The chemical problem at this site on an acyl carrier protein from Paenibacillus is that greasy and charged surface sit side by side. A patch of aliphatic and aromatic side chains is bordered by acidic ones, and carboxylates are costly to take out of water unless they get a polar partner in return.

Target sequence: MDQHAMRLKILSNLQEILEISDDIMPDENLEAIGLNSLKSIILIVKLEEGFEVTFNDEELLFENFSTINRIIQSLQSTSI

Starting nanobody (VHH): EVQLVESGGGLVQAGGSLRLSCVASGIISSDQAIAWYRQPPGNERDWVATIYRGVTTYADSVKGRFTVSRDNAKNTLYLQMNSLEPEDTATYYCWDIKNDIWGQGTLVTVSS

Every verdict on binding here comes from evaluating a computed structure, so neither the structures nor the outcomes are measured. Numbering runs sequentially along each chain and follows no antibody scheme.

In the starting model, the binder's CDR2 meets target Ser37, Ile41, Val45, Glu48, Phe55, Asp57, Leu60 and Phe62. CDR3 rests on target Ile42 and Val45, and framework Trp47 on target Leu38. Each candidate is made from the parent, meaning the best design so far, and compared with it.

## Candidate 1: position 52

The change is phenylalanine in place of Tyr52, a CDR2 residue that lies against target Ile41, Val45 and Glu48 and hydrogen bonds to that glutamate. It is predicted to be harmless but no improvement, so the parent stays.

Phe52 contacts target Ile41, Ile44, Val45 and Leu60. The hydrogen bond is gone, as is the salt bridge from binder Arg53 to target Asp57. Extra nonpolar contact may offset those losses.

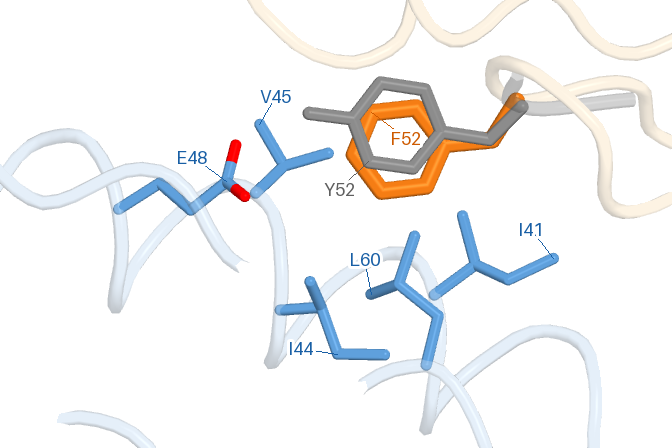
Phenylalanine (orange) in place of Tyr52 (gray), with target Ile41, Ile44, Val45, Glu48 and Leu60 in blue. The close-ups each come from a single predicted structure, whose polar contacts are dashed; only those that persist from model to model count as bonds in the text.

## Candidate 2: positions 52, 55 and 57

CDR2 gets lysine in place of Tyr52, isoleucine in place of Val55 and valine in place of Thr57. Tyr52 sits on target Ile41, Val45 and Glu48, Val55 on target Leu60 and Phe62, and Thr57 on target Ser37 and Phe62.

The combination is predicted to be very harmful and is dropped. No reliable pose emerges. Burying a charge where a ring used to lie is a plausible cost, though it cannot be separated from the other changes.

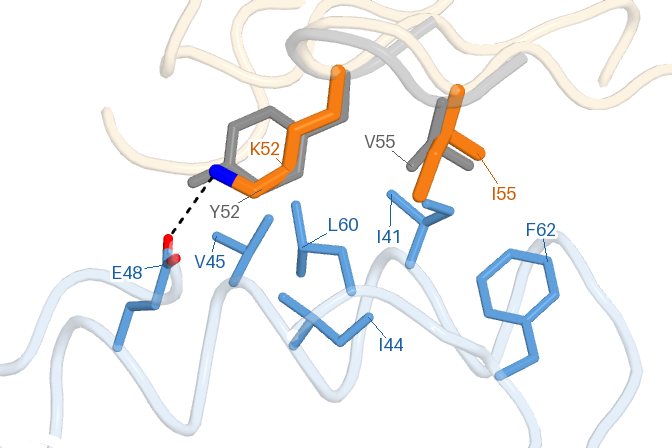
Lysine in place of Tyr52 and isoleucine in place of Val55, with target Ile41, Glu48, Leu60 and Phe62.

## Candidate 3: position 54

Here serine goes in place of Gly54, a CDR2 residue with no consistent target contact. This is predicted to be helpful, and the candidate becomes the parent.

Ser54 only grazes target Asp57, while binder Lys98 gains contact with target Glu49. Serine allows fewer backbone conformations than glycine, so it may steady the loop.

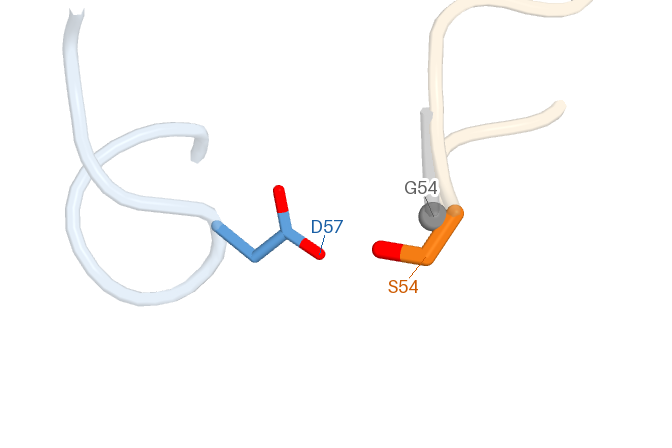
Serine in place of Gly54, with target Asp57.

## Candidate 4: position 54

Next is asparagine in place of Ser54, which just brushes target Asp57. The predicted effect is neutral, and serine stays.

The longer side chain makes fuller contact with target Asp57, and binder Trp95 reaches target Ile42, but binder Lys98 loses target Glu49. These shifts may roughly cancel.

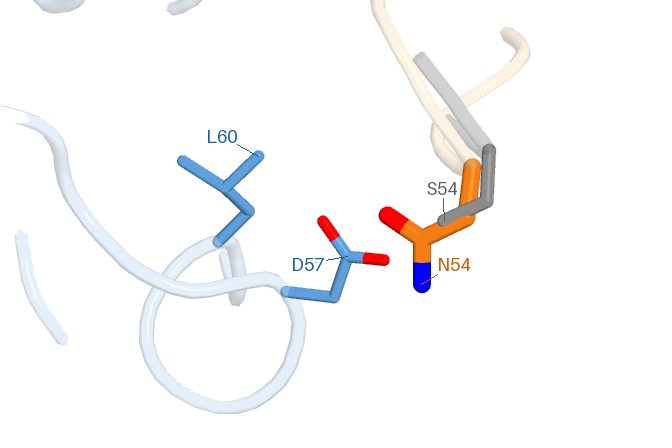
Asparagine in place of Ser54, with target Asp57 and Leu60.

## Candidate 5: positions 53, 54 and 55

This candidate has histidine in place of Arg53, alanine in place of Ser54 and tyrosine in place of Val55. Arg53 forms salt bridges with target Glu48 and Asp57, hydrogen bonds to the target's Phe55 backbone and touches its Leu60. Ser54 grazes target Asp57, and Val55 covers target Leu60 and Phe62.

Predicted to be severely harmful, the set is discarded. Without a dependable pose, I can only suggest that histidine lacks the reach and charge of arginine, or that tyrosine crowds its site.

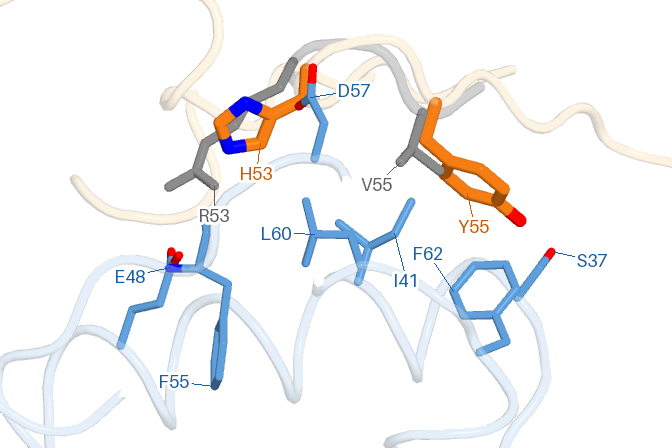
Histidine in place of Arg53 and tyrosine in place of Val55, with target Glu48, Phe55, Asp57, Leu60 and Phe62.

## Candidate 6: positions 53, 56 and 98

The changes are lysine in place of Arg53, leucine in place of Thr56 and arginine in place of Lys98. Arg53 engages target Glu48, Phe55, Asp57 and Leu60, while Thr56, also in CDR2, has no regular partner. Lys98 in CDR3 lies against target Val45 and Glu49.

Together they are predicted to be helpful, and all three carry forward. Lys53 gives up the salt bridges but keeps the hydrogen bond to target Phe55 and the contact with target Leu60. Arg98 stays on target Val45 and forms salt bridges with target Glu48 and Glu49. Leu56 has no steady contact.

Elsewhere, binder Ser54 gains a backbone hydrogen bond to target Asp57 and Trp95 meets target Ile42, while Tyr52 leaves target Val45. The new arrangement may suit the acidic border better, but no single change can take the credit.

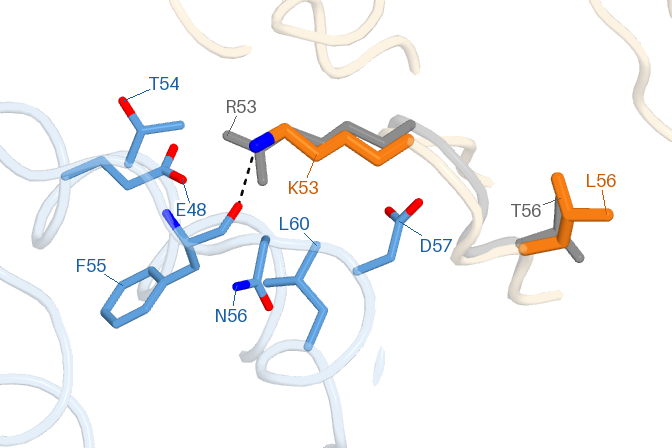
Lysine in place of Arg53 and leucine in place of Thr56, with target Glu48, Phe55, Asp57 and Leu60.

## Candidate 7: positions 53 and 97

Proline in place of Lys53 comes with threonine in place of Ile97. The lysine bonds to the target's Phe55 backbone and touches its Leu60, and the CDR3 isoleucine rests on target Ile42.

The pair is predicted to be very harmful, so the parent stands. The model cannot place this binder with confidence. Proline has no hydrogen bond donor and may distort CDR2, while threonine offers less nonpolar surface than isoleucine.

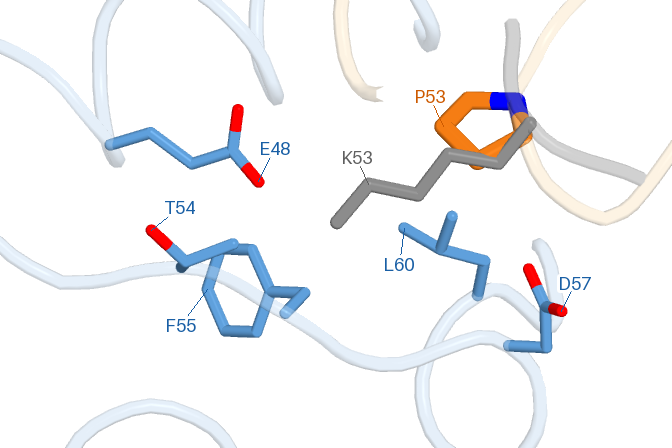
Proline in place of Lys53, overlaid on the parent's pose, with target Glu48, Phe55, Asp57 and Leu60.

## Candidate 8: position 30

In CDR1, aspartate goes in place of Ser30, which has no lasting contact with the target. The change is predicted to be harmless, with no gain, and is not kept.

Asp30 makes no steady contact either, so its charge probably lies too far from the target's acids to matter.

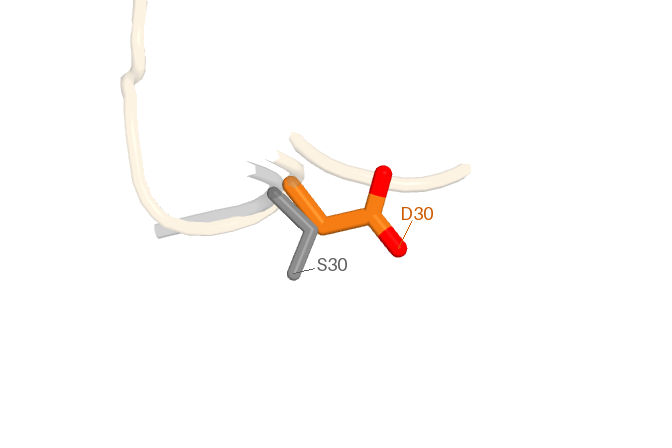
Aspartate in place of Ser30, with no target residue near enough to draw.

## Candidate 9: positions 52, 54 and 57

Now we have arginine in place of Tyr52, glutamate in place of Ser54 and tyrosine in place of Thr57. Tyr52 contacts target Ile41, Ile44 and Leu60 and bonds to target Glu48. Ser54 hydrogen bonds to target Asp57, and Thr57 sits against target Ser37 and Phe62.

This is predicted to be highly harmful and goes no further. There is no trustworthy pose to inspect, but glutamate could repel target Asp57, and all three replacements may be too long for their sites.

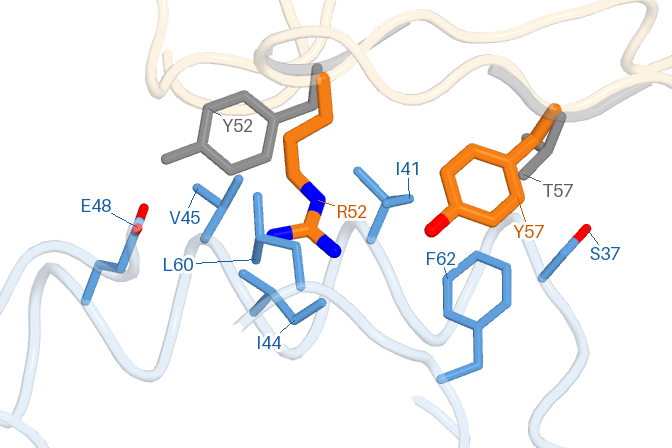
Arginine in place of Tyr52 and tyrosine in place of Thr57, overlaid on the parent's pose, with target Ser37, Ile41, Glu48 and Phe62.

## Candidate 10: positions 33, 52 and 54

This one combines serine in place of Ala33, tryptophan in place of Tyr52 and glutamate in place of Ser54. Ala33 in CDR1 skims target Ile41 and Val45. Tyr52 spans the nonpolar patch and target Glu48, and Ser54 bonds to target Asp57.

The parent is retained, since the trio is predicted to be very harmful and yields no convincing pose. The larger ring may not fit, but an acid beside target Asp57 is just as plausible a cause.

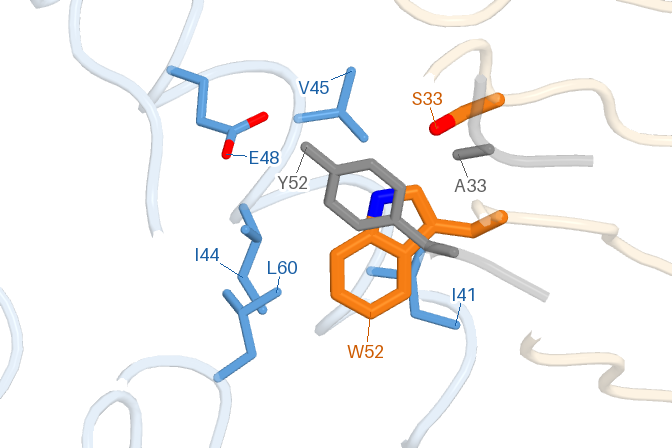
Tryptophan in place of Tyr52 and serine in place of Ala33, with target Ile41, Ile44, Val45, Glu48 and Leu60.

## Candidate 11: positions 52, 53 and 98

The binder takes aspartate in place of Tyr52, glycine in place of Lys53 and isoleucine in place of Arg98. Besides their nonpolar contacts, Tyr52 bonds to target Glu48, Lys53 to target Phe55, and Arg98 to target Glu48 and Glu49.

These changes are predicted to be severely harmful and are left behind. The pose is uncertain. Removing two positive charges and adding a negative one probably suits this acidic surface poorly.

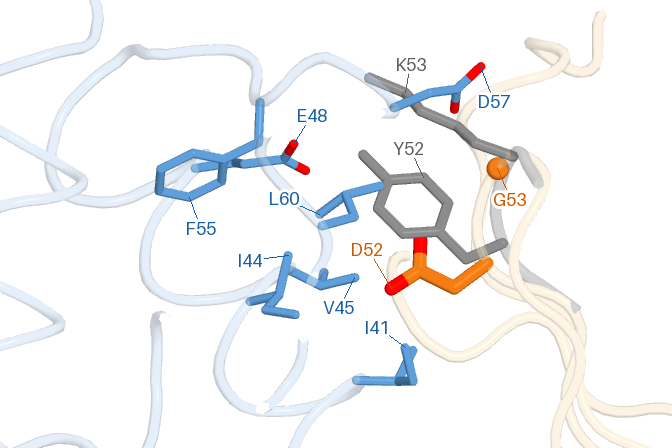
Aspartate in place of Tyr52 and glycine in place of Lys53, overlaid on the parent's pose, with target Ile44, Glu48, Phe55 and Leu60.

## Candidate 12: positions 31, 53 and 55

Asparagine in place of Asp31 accompanies glutamate in place of Lys53 and tyrosine in place of Val55. Asp31 in CDR1 brushes target Thr54, Lys53 holds target Phe55 and Leu60, and Val55 contacts target Ile41, Leu60 and Phe62.

The result is predicted to be very harmful, and nothing is kept. Asn31 still brushes target Thr54. Glu53 stays on target Leu60 but loses the hydrogen bond and sits near the like charge of target Asp57. Tyr55 retains only target Ile41.

Binder Thr57 trades target Phe62 for a hydrogen bond to target Ser37, and Ile97 gains target Val45. Repulsion and the uncovering of target Phe62 are both likely costs.

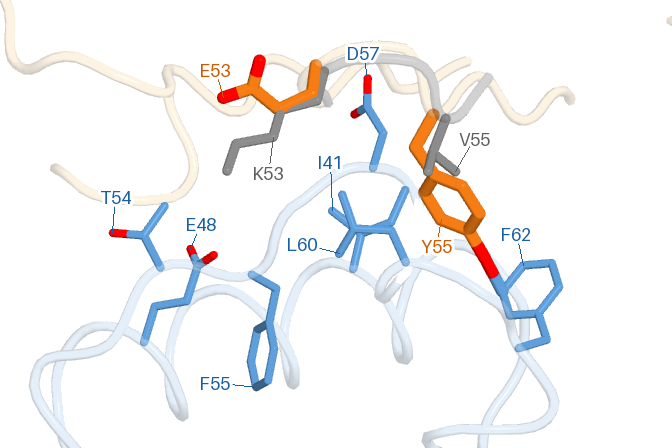
Glutamate in place of Lys53 and tyrosine in place of Val55, with target Ile41, Phe55, Asp57, Leu60 and Phe62.

## Candidate 13: positions 50, 53 and 98

Here the changes are valine in place of Thr50, valine in place of Lys53 and lysine in place of Arg98. Thr50 in CDR2 touches target Ile41, Lys53 meets target Phe55 and Leu60, and Arg98 lies on target Val45 and pairs with target Glu48 and Glu49.

This set is predicted to be strongly harmful and is dropped, with no reliable pose. One possible reason is that a valine side chain at 53 cannot hydrogen bond to the target's backbone.

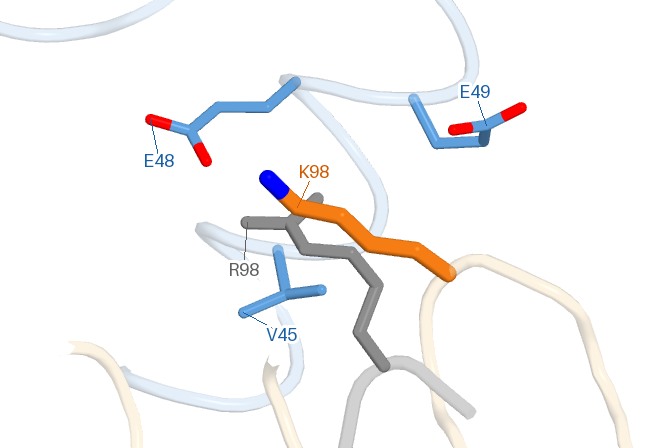
Lysine in place of Arg98, with target Val45, Glu48 and Glu49.

## Candidate 14: positions 50, 54 and 98

Valine in place of Thr50 now comes with threonine in place of Ser54 and glycine in place of Arg98. In the parent, Thr50 touches target Ile41, Ser54 bonds to target Asp57, and Arg98 engages target Val45, Glu48 and Glu49.

The prediction is that this is very harmful, so the parent stays. Val50 contacts target Leu38 and Ile41, but Thr54 only grazes target Asp57, and Gly98 hardly reaches target Val45 and Glu49. Binder Thr57 and Ile97 shift as in candidate 12. The lost salt bridges and hydrogen bonds probably outweigh the added packing.

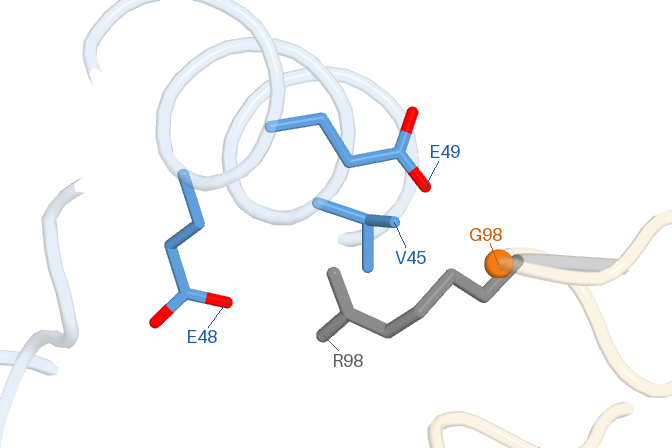
Glycine in place of Arg98, with target Val45, Glu48 and Glu49.

## Candidate 15: positions 28 and 32

CDR1 receives glycine in place of Ile28 and asparagine in place of Gln32. Neither old residue touches the target consistently. The pair is predicted to be helpful, giving a new parent.

Neither new residue makes a steady contact. Binder Ile97 gains target Val45 and Tyr52 loses target Ile41, which does not really explain the result. An indirect effect on loop shape is possible.

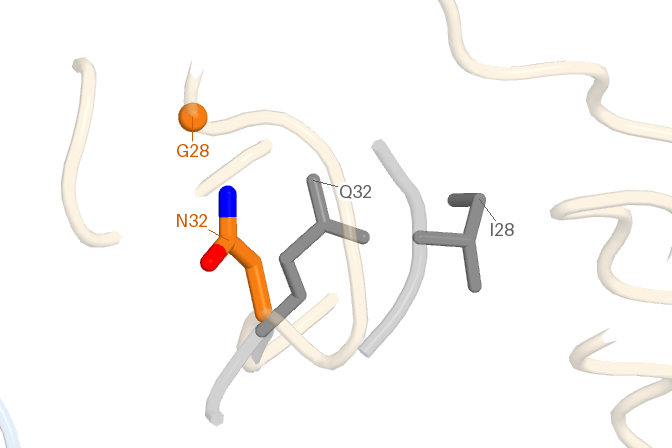
Glycine in place of Ile28 and asparagine in place of Gln32, with the old binder overlaid on the new pose and no target residue near enough to draw.

## Candidate 16: position 57

The single change is glutamate in place of Thr57, which rests against target Ser37 and Phe62. It is predicted to be harmful, and threonine stays.

Glu57 touches the same residues, so lost partners are not the explanation. A carboxylate may be costly to shield from water beside an aromatic ring, especially on an acidic target.

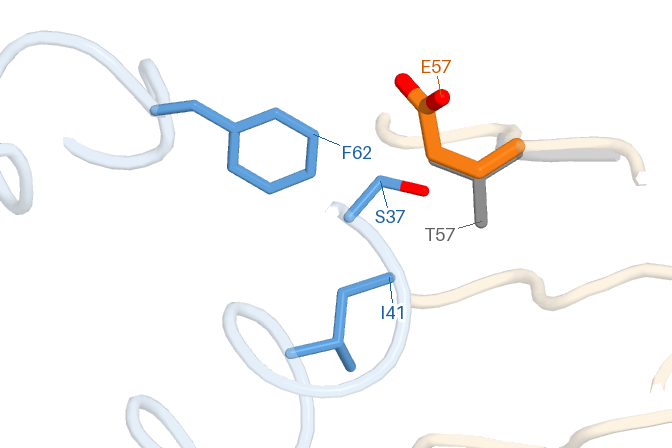
Glutamate in place of Thr57, with target Ser37, Ile41 and Phe62.

## Candidate 17: positions 52, 97 and 98

This candidate carries phenylalanine in place of Tyr52, asparagine in place of Ile97 and leucine in place of Arg98. Tyr52 contacts target Ile44 and Leu60 and bonds to target Glu48. Ile97 covers target Ile42 and Val45, and Arg98 now lies against target Val45 and Glu49.

The changes are predicted to be very harmful and are discarded, with no dependable pose. Phenylalanine alone is tolerated in the starting design, so suspicion falls on CDR3, although the parent differs here.

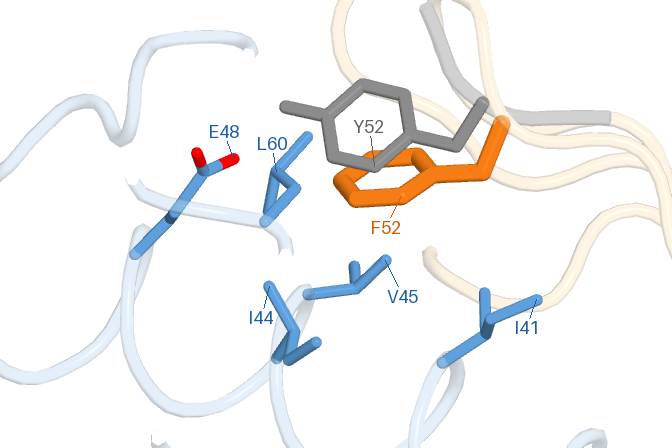
Phenylalanine in place of Tyr52, with target Ile41, Ile44, Val45, Glu48 and Leu60.

## Candidate 18: positions 52 and 97

Alanine in place of Tyr52 is paired with valine in place of Ile97. The tyrosine meets target Ile44, Glu48 and Leu60, and the isoleucine meets target Ile42 and Val45.

Predicted to be severely harmful, the pair is not kept. The binder adopts a different pose, with Ala52 making a backbone hydrogen bond to target Gln15 and Val97 touching target Leu8 and Lys9. Shrinking both side chains may leave too little packing at the original site.

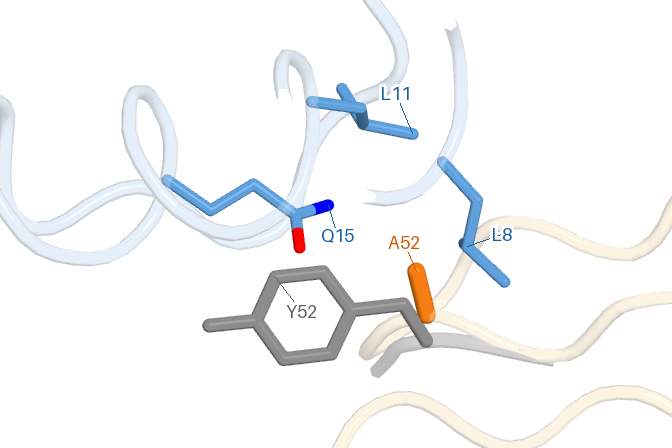
Alanine in place of Tyr52, with the old binder overlaid on the new pose and target Leu8, Leu11 and Gln15 drawn.

## What this target wants

The best design is candidate 15, which is predicted to bind far better than the start: EVQLVESGGGLVQAGGSLRLSCVASGIGSSDNAIAWYRQPPGNERDWVATIYKSVLTYADSVKGRFTVSRDNAKNTLYLQMNSLEPEDTATYYCWDIRNDIWGQGTLVTVSS

It carries Gly28, Asn32, Lys53, Ser54, Leu56 and Arg98, and its interface is modelled with confidence.

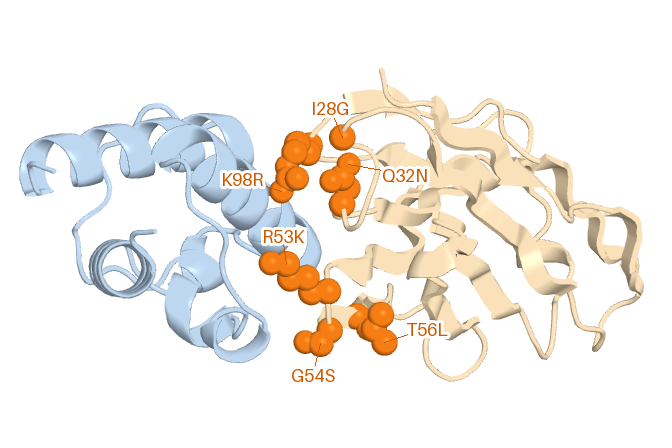
The whole final complex, with the target pale blue, the binder pale orange and side chains that differ from the start as orange spheres.

The predictions favor close-fitting cover for the nonpolar patch. Binder Trp47 takes target Leu38, Thr50 takes target Ile41, Trp95 takes target Ile42, and Ile97 spans target Ile42 and Val45. Compact Val55 and Thr57 share target Phe62. Binder position 52 appears to want a ring of tyrosine's size against target Ile44 and Leu60, with the hydroxyl dispensable at least in the starting design.

Along the acidic border, they favor hydrogen bond donors and positive charge. That means lysine or arginine at 53 to reach the target's Phe55 backbone, a small neutral polar residue such as serine at 54 beside target Asp57, and a long basic side chain at 98 over target Val45 and Glu49. Individual salt bridges come and go among the better designs, so none looks essential.

The predictions argue against acids at binder positions 52, 53, 54 and 57, a bulky ring at 55, and shorter side chains at 52, 53, 97 and 98. Only glutamate at 57 is tested alone, so the other warnings are inferences from combined changes.